# Fitting a minibinder to a GldM N-terminal domain-containing protein

This site asks a binder to cover greasy methionine, leucine and aromatic side chains while accommodating the charged groups scattered among them. Burying the first is generally favorable, whereas taking water away from the second costs energy unless a polar partner replaces it. The target is the gliding motility-associated protein GldM N-terminal domain-containing protein of Sphingobacterium alkalisoli, possibly just one domain of it, and the binder has 66 residues. Every structure here is computed, and every gain, loss or tie is an estimate rather than a measurement.

Target sequence: MLLFFLFVGLGEVSLAQTYIQGVAVRPFSEIAHTNTHISTTNRMAYSAAKDLVNSFYTYTTRIKGLDKMAGEYFLVDDMVVQLVCRNRTNDYDFRPFTQTQIELREMFTNMIGETNTLEADYYDELKTVNGSEVLIKYYKSANFKSFFMQDLLSKYVVLGNIYCSMQDIAKAETFIDTLVGSIVFK

Starting binder: MTIKEAIKLMRDSGLDVLADILEDYLEEFGDDLSDEEVKSKVKILIDIYYLNVKYLGLEKELFKRR

This is the structural model for those sequences.
Amino acid sequence: MLLFFLFVGLGEVSLAQTYIQGVAVRPFSEIAHTNTHISTTNRMAYSAAKDLVNSFYTYTTRIKGLDKMAGEYFLVDDMVVQLVCRNRTNDYDFRPFTQTQIELREMFTNMIGETNTLEADYYDELKTVNGSEVLIKYYKSANFKSFFMQDLLSKYVVLGNIYCSMQDIAKAETFIDTLVGSIVFK
Amino acid sequence: MTIKEAIKLMRDSGLDVLADILEDYLEEFGDDLSDEEVKSKVKILIDIYYLNVKYLGLEKELFKRR
């Protein structure tokens, strides 16, 4: 069950097992700040975050292990926000997210015929916010929103996931914009 | 696509870790997932593992399936 090594490794190790040894995860507060109520006062214990995230999905729509990914979890207005903050370690190739966007779109197109449109199940948005590069990704049927963010001058990257109920999709999309618009790398 | 077709696609693409994940879903849920449900899982799995490869430096570990 090598599958369980990866997801259990990410969830359990978060940060210490073979698959992620040597990759430092940093608390968000050490690498950046924001005015979107991401702080210790709304941080969730992993088990509470897992239970709440699982409640947003049916048993057939749940992505096994998605809720086990490393990082910090925060409760914001009935949504769960997960942030994975890292130094850019052995990958000091500061590849622009335009390359990331192209690669993901090509994989989705080649493998499942998905195209990036607002009508499709998957679409993404690349933008520059306060000198940082941001790639936002939307997965409509999975009720999942994700972003990558990096400051071109810093050695940090933030990877964020927003989990919410289907009724909160529009709120989550507004929140992602607010969050990425307010993140300032240290 | 069916979940079995997605598993084969992942194997043929050299994405054995993702194929194993989908096999676990097949064992849990059977082959009853709709085309949209399977494609949704595939997209998010690619995202998760592309993220892990690019930003966590796990490429060798993710693609060394035992």

The binder's third helix makes most of the initial contacts. Substitutions are always in the binder, and each variant is compared with the working design, the best so far.

## F29L/Y49L

F29L/Y49L ranks far worse. Binder F29, in helix 2, originally rests against target Y59, while Y49, in helix 3, has no consistent partner. With both rings gone, the complex cannot be modelled reliably. The aromatics may support the binder's own fold, but the contacts do not settle the cause.

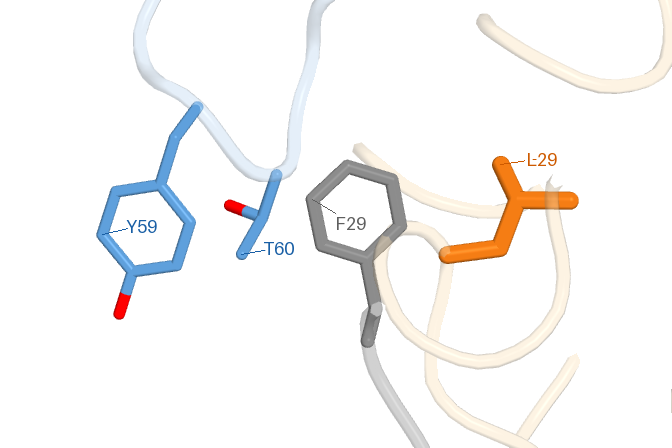
F29L, overlaid on the earlier pose near target Y59 and T60, with the old side chain gray, the new one orange and target residues blue. In every panel, a dashed line is a polar contact in that particular model; only those that persist from model to model count as bonds in the text.

## L9F/E28D

Predicted affinity is lower with L9F/E28D. In helix 1, the larger F9 keeps target M111 and reaches N110. In helix 2, the shorter D28 trades a salt bridge with target K64 for one with R62. Binder F29 and L33 lose target Y59 and T60, which may outweigh new contacts farther along the binder.

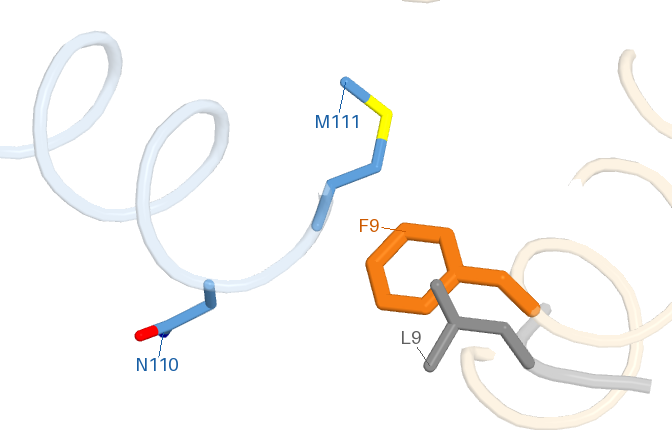
L9F beside target N110 and M111.

## K43M/L51A/G57H

K43M/L51A/G57H comes out ahead in the prediction and becomes the working design. Binder K43, in helix 3, forms a salt bridge with target D121 but lies among F108, I112, Y122 and Y139. Methionine gives up the bridge and keeps those neighbors, plausibly avoiding the cost of burying a charge. The smaller A51 still meets target F148 and L159, and loop residue H57 only grazes the surface. No single substitution can take the credit.

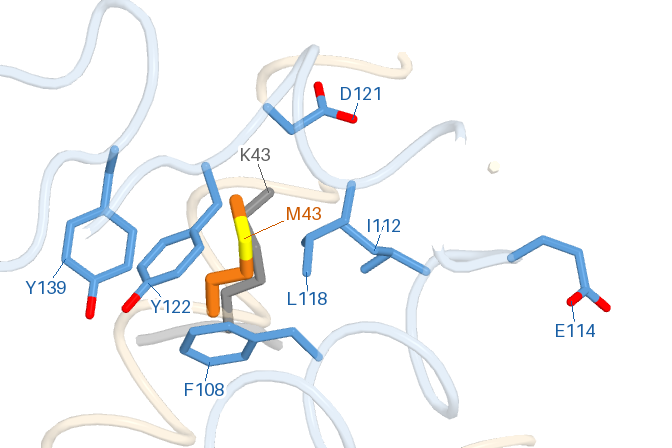
K43M among target F108, I112, D121, Y122 and Y139.

## M1E/M43I/I44R

M1E/M43I/I44R is predicted to weaken binding severely, and no dependable placement emerges. Binder M1 normally covers target I112, and I44 lies against I63, Y139 and F144. Both hydrophobic contacts are now offered a charge, a likely liability, while branched I43 may fit less well than flexible methionine.

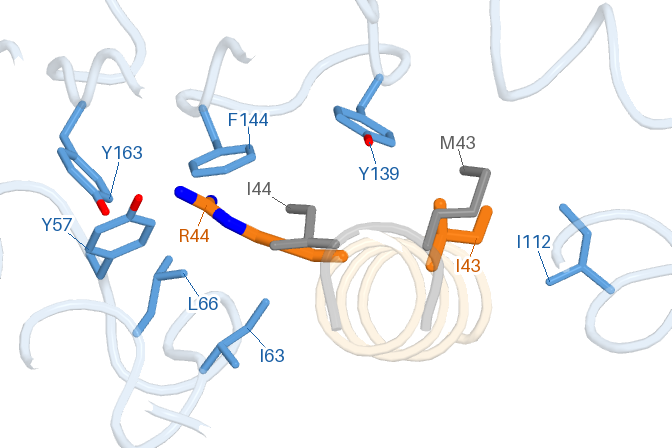
I44R and M43I, overlaid on the earlier pose near target I63, I112, Y139 and F144.

## I21G/Y50D

The I21G/Y50D variant falls far behind in the prediction, leaving its position on the target uncertain. Binder Y50, in helix 3, lies along target L104 and hydrogen-bonds to T100 and E103. Aspartate would remove the ring and put negative charge near E103. I21 hardly reaches the target, but glycine could loosen helix 2.

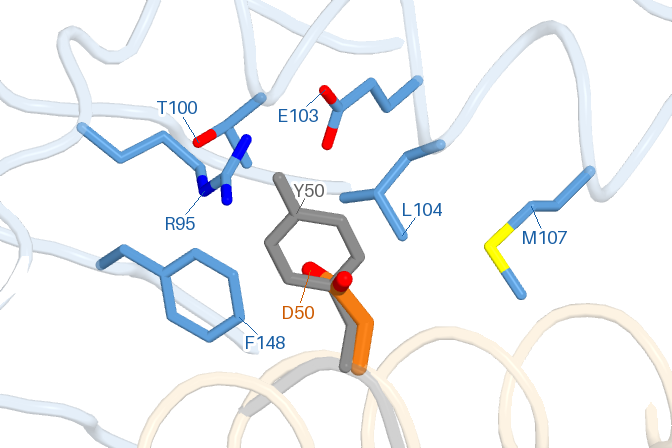
Y50D, overlaid on the earlier pose near target T100, E103 and L104.

## L9M/F29V

L9M/F29V ranks about the same, so the working design stands. Binder M9 covers target M111 as leucine did, while V29 loses the ring's contacts with target Y59 and R62. These seem dispensable, which casts some suspicion on Y49L in the earlier F29L/Y49L variant.

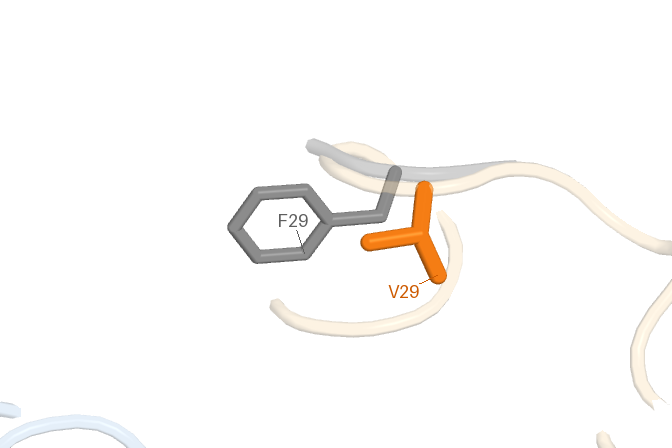
F29V, with the old binder overlaid on the new pose and no target residue near enough to draw.

## Y50N/L62I

Predicted affinity drops sharply with Y50N/L62I. Binder N50 still touches target L104 but loses the hydrogen bonds to T100 and E103, and the binder shifts. Position 62, in helix 4, has no regular target contact either way, so the likelier cause is that asparagine cannot match tyrosine's reach.

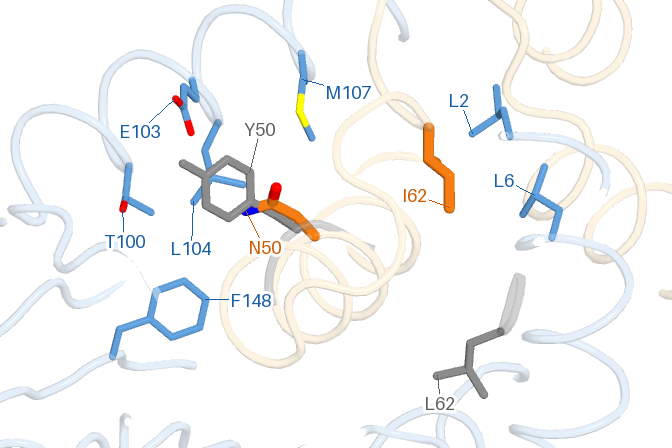
Y50N and L62I, with target residues including T100, E103 and L104.

## K54R/Y55L/L56M

With K54R/Y55L/L56M, predicted affinity is essentially unchanged, and nothing is carried forward. At the end of helix 3, R54 preserves the positive charge near target R95. Binder L55 keeps only target F148 from tyrosine's broad footprint, losing the hydrogen bond to T100. Binder M56 adds target V157 and a backbone hydrogen bond to R86, perhaps compensating.

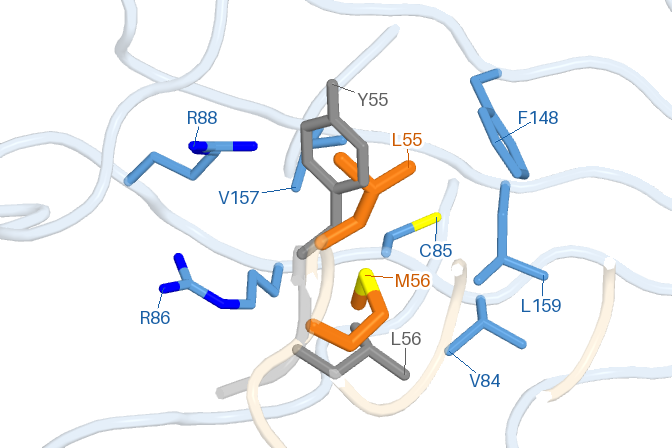
Y55L and L56M near target V84, R86, F148, V157 and L159.

## Y25D/Y55E/L62F

Y25D/Y55E/L62F comes out level in the prediction and is not adopted. Binder E55 still touches target F148 and L159, and its backbone hydrogen-bonds to R86. D25, in helix 2, gains a salt bridge with target K64, and binder F62 reaches target K68. Either these additions offset the missing ring at 55, or it contributes less than its footprint suggests.

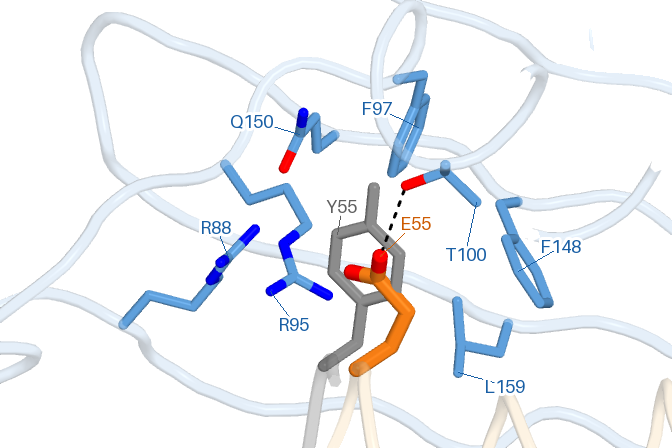
Y55E near target R95, F97, T100, F148 and L159.

## E36P/A51V

E36P/A51V is predicted to destabilize the complex greatly. Proline, early in helix 3, loses glutamate's hydrogen bond to target S141 and constrains the backbone. Binder V51 retains target F148 and L159, but the binder moves, losing its M1 and L9 contacts. Since the starting design accommodates leucine at 51, valine's branching or the proline is a better suspect than size alone.

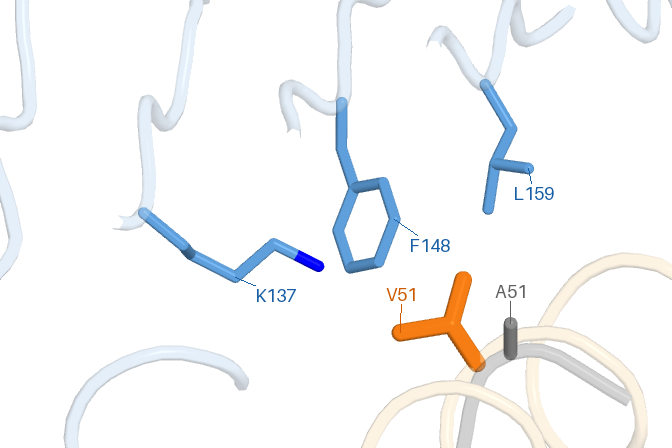
A51V beside target K137, F148 and L159.

## M10Y/Y25E/M43W

The ranking is much worse for M10Y/Y25E/M43W. Binder W43 has the same target neighbors as methionine, yet the binder shifts and its M1 and K39 leave target I112, as though the indole props the surfaces apart. Binder Y10 also loses a faint contact with target M111, and E25 moves from target R62 to T61, so the cause may be shared.

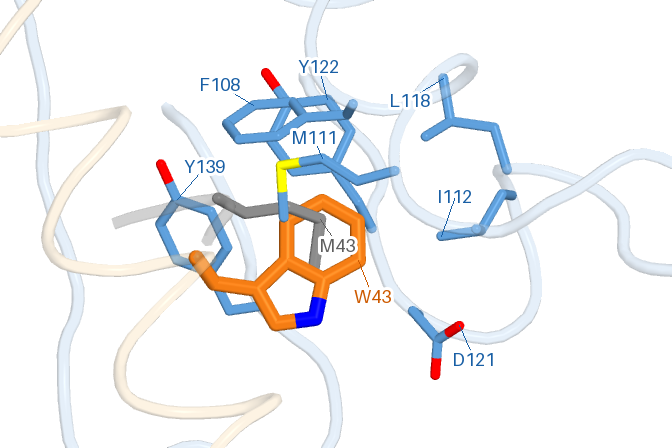
M43W among target F108, I112, D121, Y122 and Y139.

## E36K/K39A/K41I

E36K/K39A/K41I leaves predicted binding about where it was, and the working design is kept. In helix 3, K36 retains the hydrogen bond to target S141 and adds contacts with E119 and A120. A39 only brushes target I112, and I41 cannot make lysine's hydrogen bonds to the backbone of target T60 and R62. The binder repositions without evident penalty, suggesting an adaptable edge.

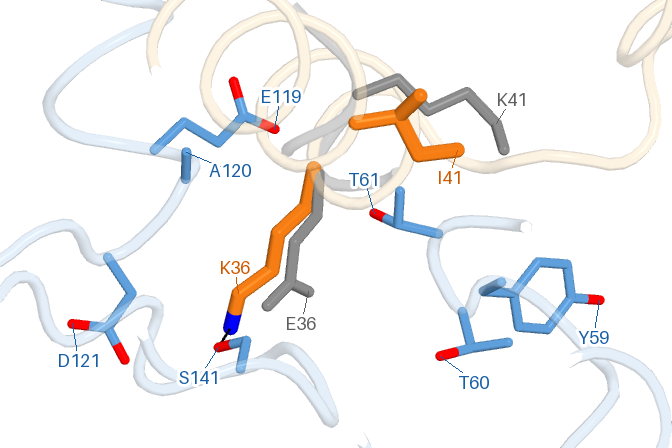
E36K and K41I near target Y59, T60, E119, A120 and S141.

## S13G/Y50M

S13G/Y50M is predicted to weaken binding markedly and yields no trustworthy arrangement. Binder S13 only skims target M111, though glycine may destabilize helix 1. Methionine at 50 offers hydrophobic bulk without the ring or the hydroxyl for target T100 and E103. Taken with aspartate and asparagine, this suggests the position needs both shape and polarity.

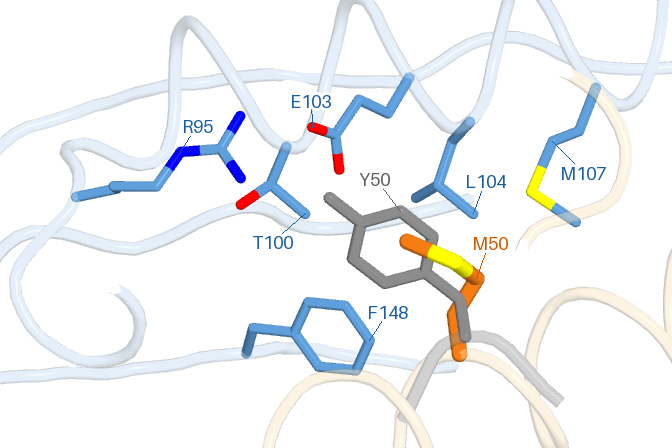
Y50M, overlaid on the earlier pose near target T100, E103 and L104.

## H57G/L58M

H57G/L58M ranks better and becomes the working design. Restoring the starting glycine sacrifices only glancing contacts and may ease the turn into helix 4. There, binder M58 meets target V23, where leucine met I20. Binder N52 and L62 also gain target M69 and K68, suggesting that this end seats better, though either substitution could be responsible.

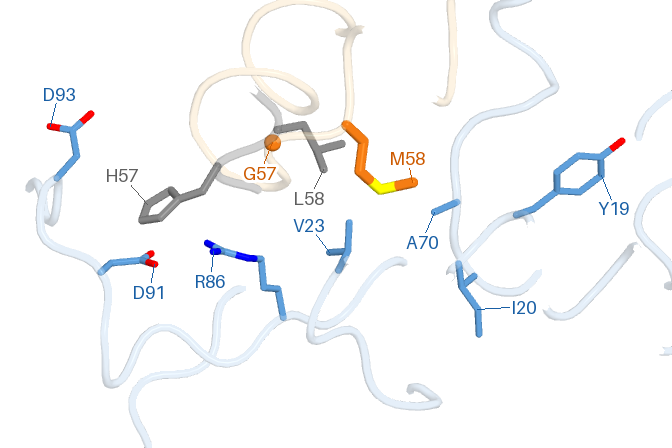
L58M and H57G near target Y19, I20, V23 and R86.

## M1H/D32H

M1H/D32H comes out far behind in the prediction. Binder H1 makes only fleeting contact with target I112, which methionine covered, and loop position 32 has no steady partner before or after. The binder shifts, and its D47 and Y55 lose hydrogen bonds to target S146 and T100. The terminal methionine may help anchor it.

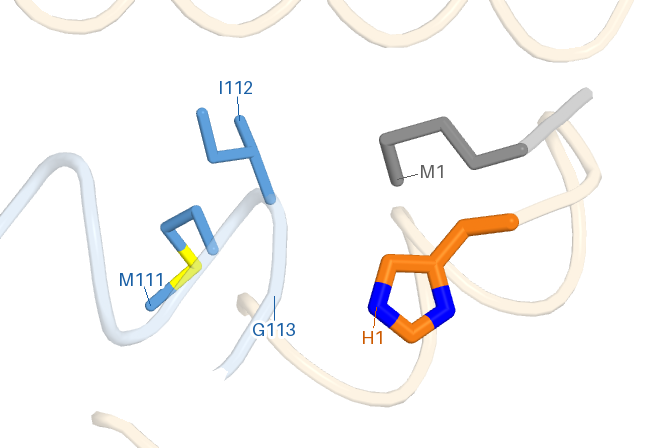
M1H beside target M111, I112 and G113.

## I48W/Y55K

Predicted affinity is much lower for I48W/Y55K. Binder W48, in helix 3, touches target L66 instead of F144, while K55 only skirts the hydrophobic patch at target F97 and L159. Because variants with leucine or glutamate at 55 hold level, losing tyrosine is probably not the whole explanation. Tryptophan's bulk, or another positive charge near target R86, may matter more.

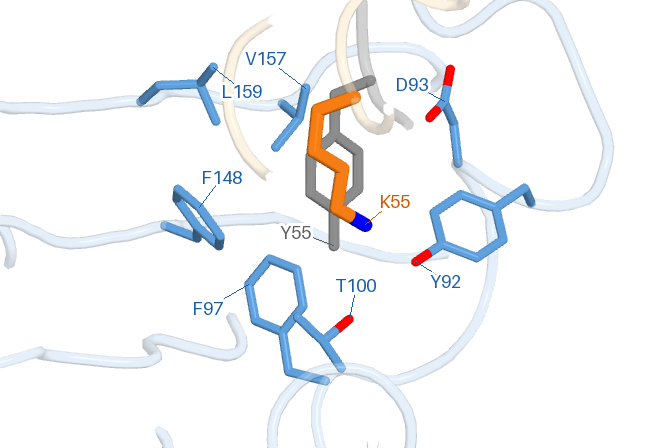
Y55K near target F97, T100, F148 and L159.

## The resulting design

The best design overall carries K43M/L51A/L58M, with glycine restored at 57. It ranks far better than the start, and its interface is modelled with confidence.

Final binder: MTIKEAIKLMRDSGLDVLADILEDYLEEFGDDLSDEEVKSKVMILIDIYYANVKYLGMEKELFKRR

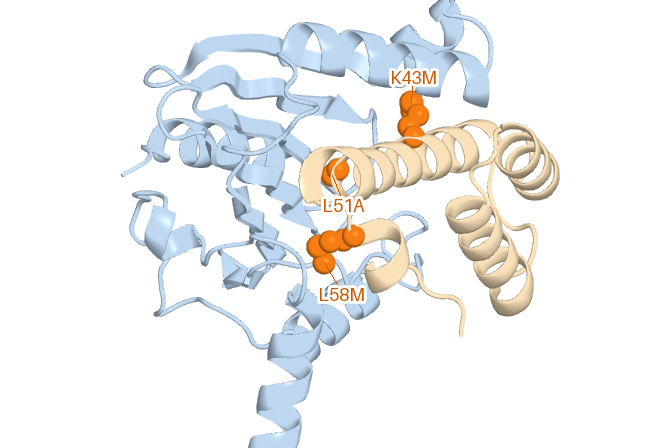
The final complex, with the target pale blue, the binder pale orange and side chains that differ from the start as orange spheres.

## What this target wants from a binder

The predictions favor an interface built on helix 3, though every inference comes from grouped substitutions. Binder position 43 suits a flexible, uncharged methionine among target F108, I112, Y122 and Y139. Aliphatic residues at 42, 44, 46 and 48 cover the surface from target M111 to F144, and binder D47 pairs with target K137, although 42, 46 and 47 are never varied. Position 50 favors tyrosine, lying against target L104 and hydrogen-bonding to E103, and 51 suits a small alanine against target F148.

At the margins, the favored design has methionine at 1 against target I112, glycine at 57 and methionine at 58 against target V23. Positions 29, 39, 41 and 55 allow some latitude, depending on the accompanying changes.

The predictions argue against replacing binder Y50, placing charge or polarity at 1 or 44, forcing tryptophan into 43 or 48, and using beta-branched residues at 43 or 51. Glycine or proline introduced into the helices also appears only in variants that rank far worse.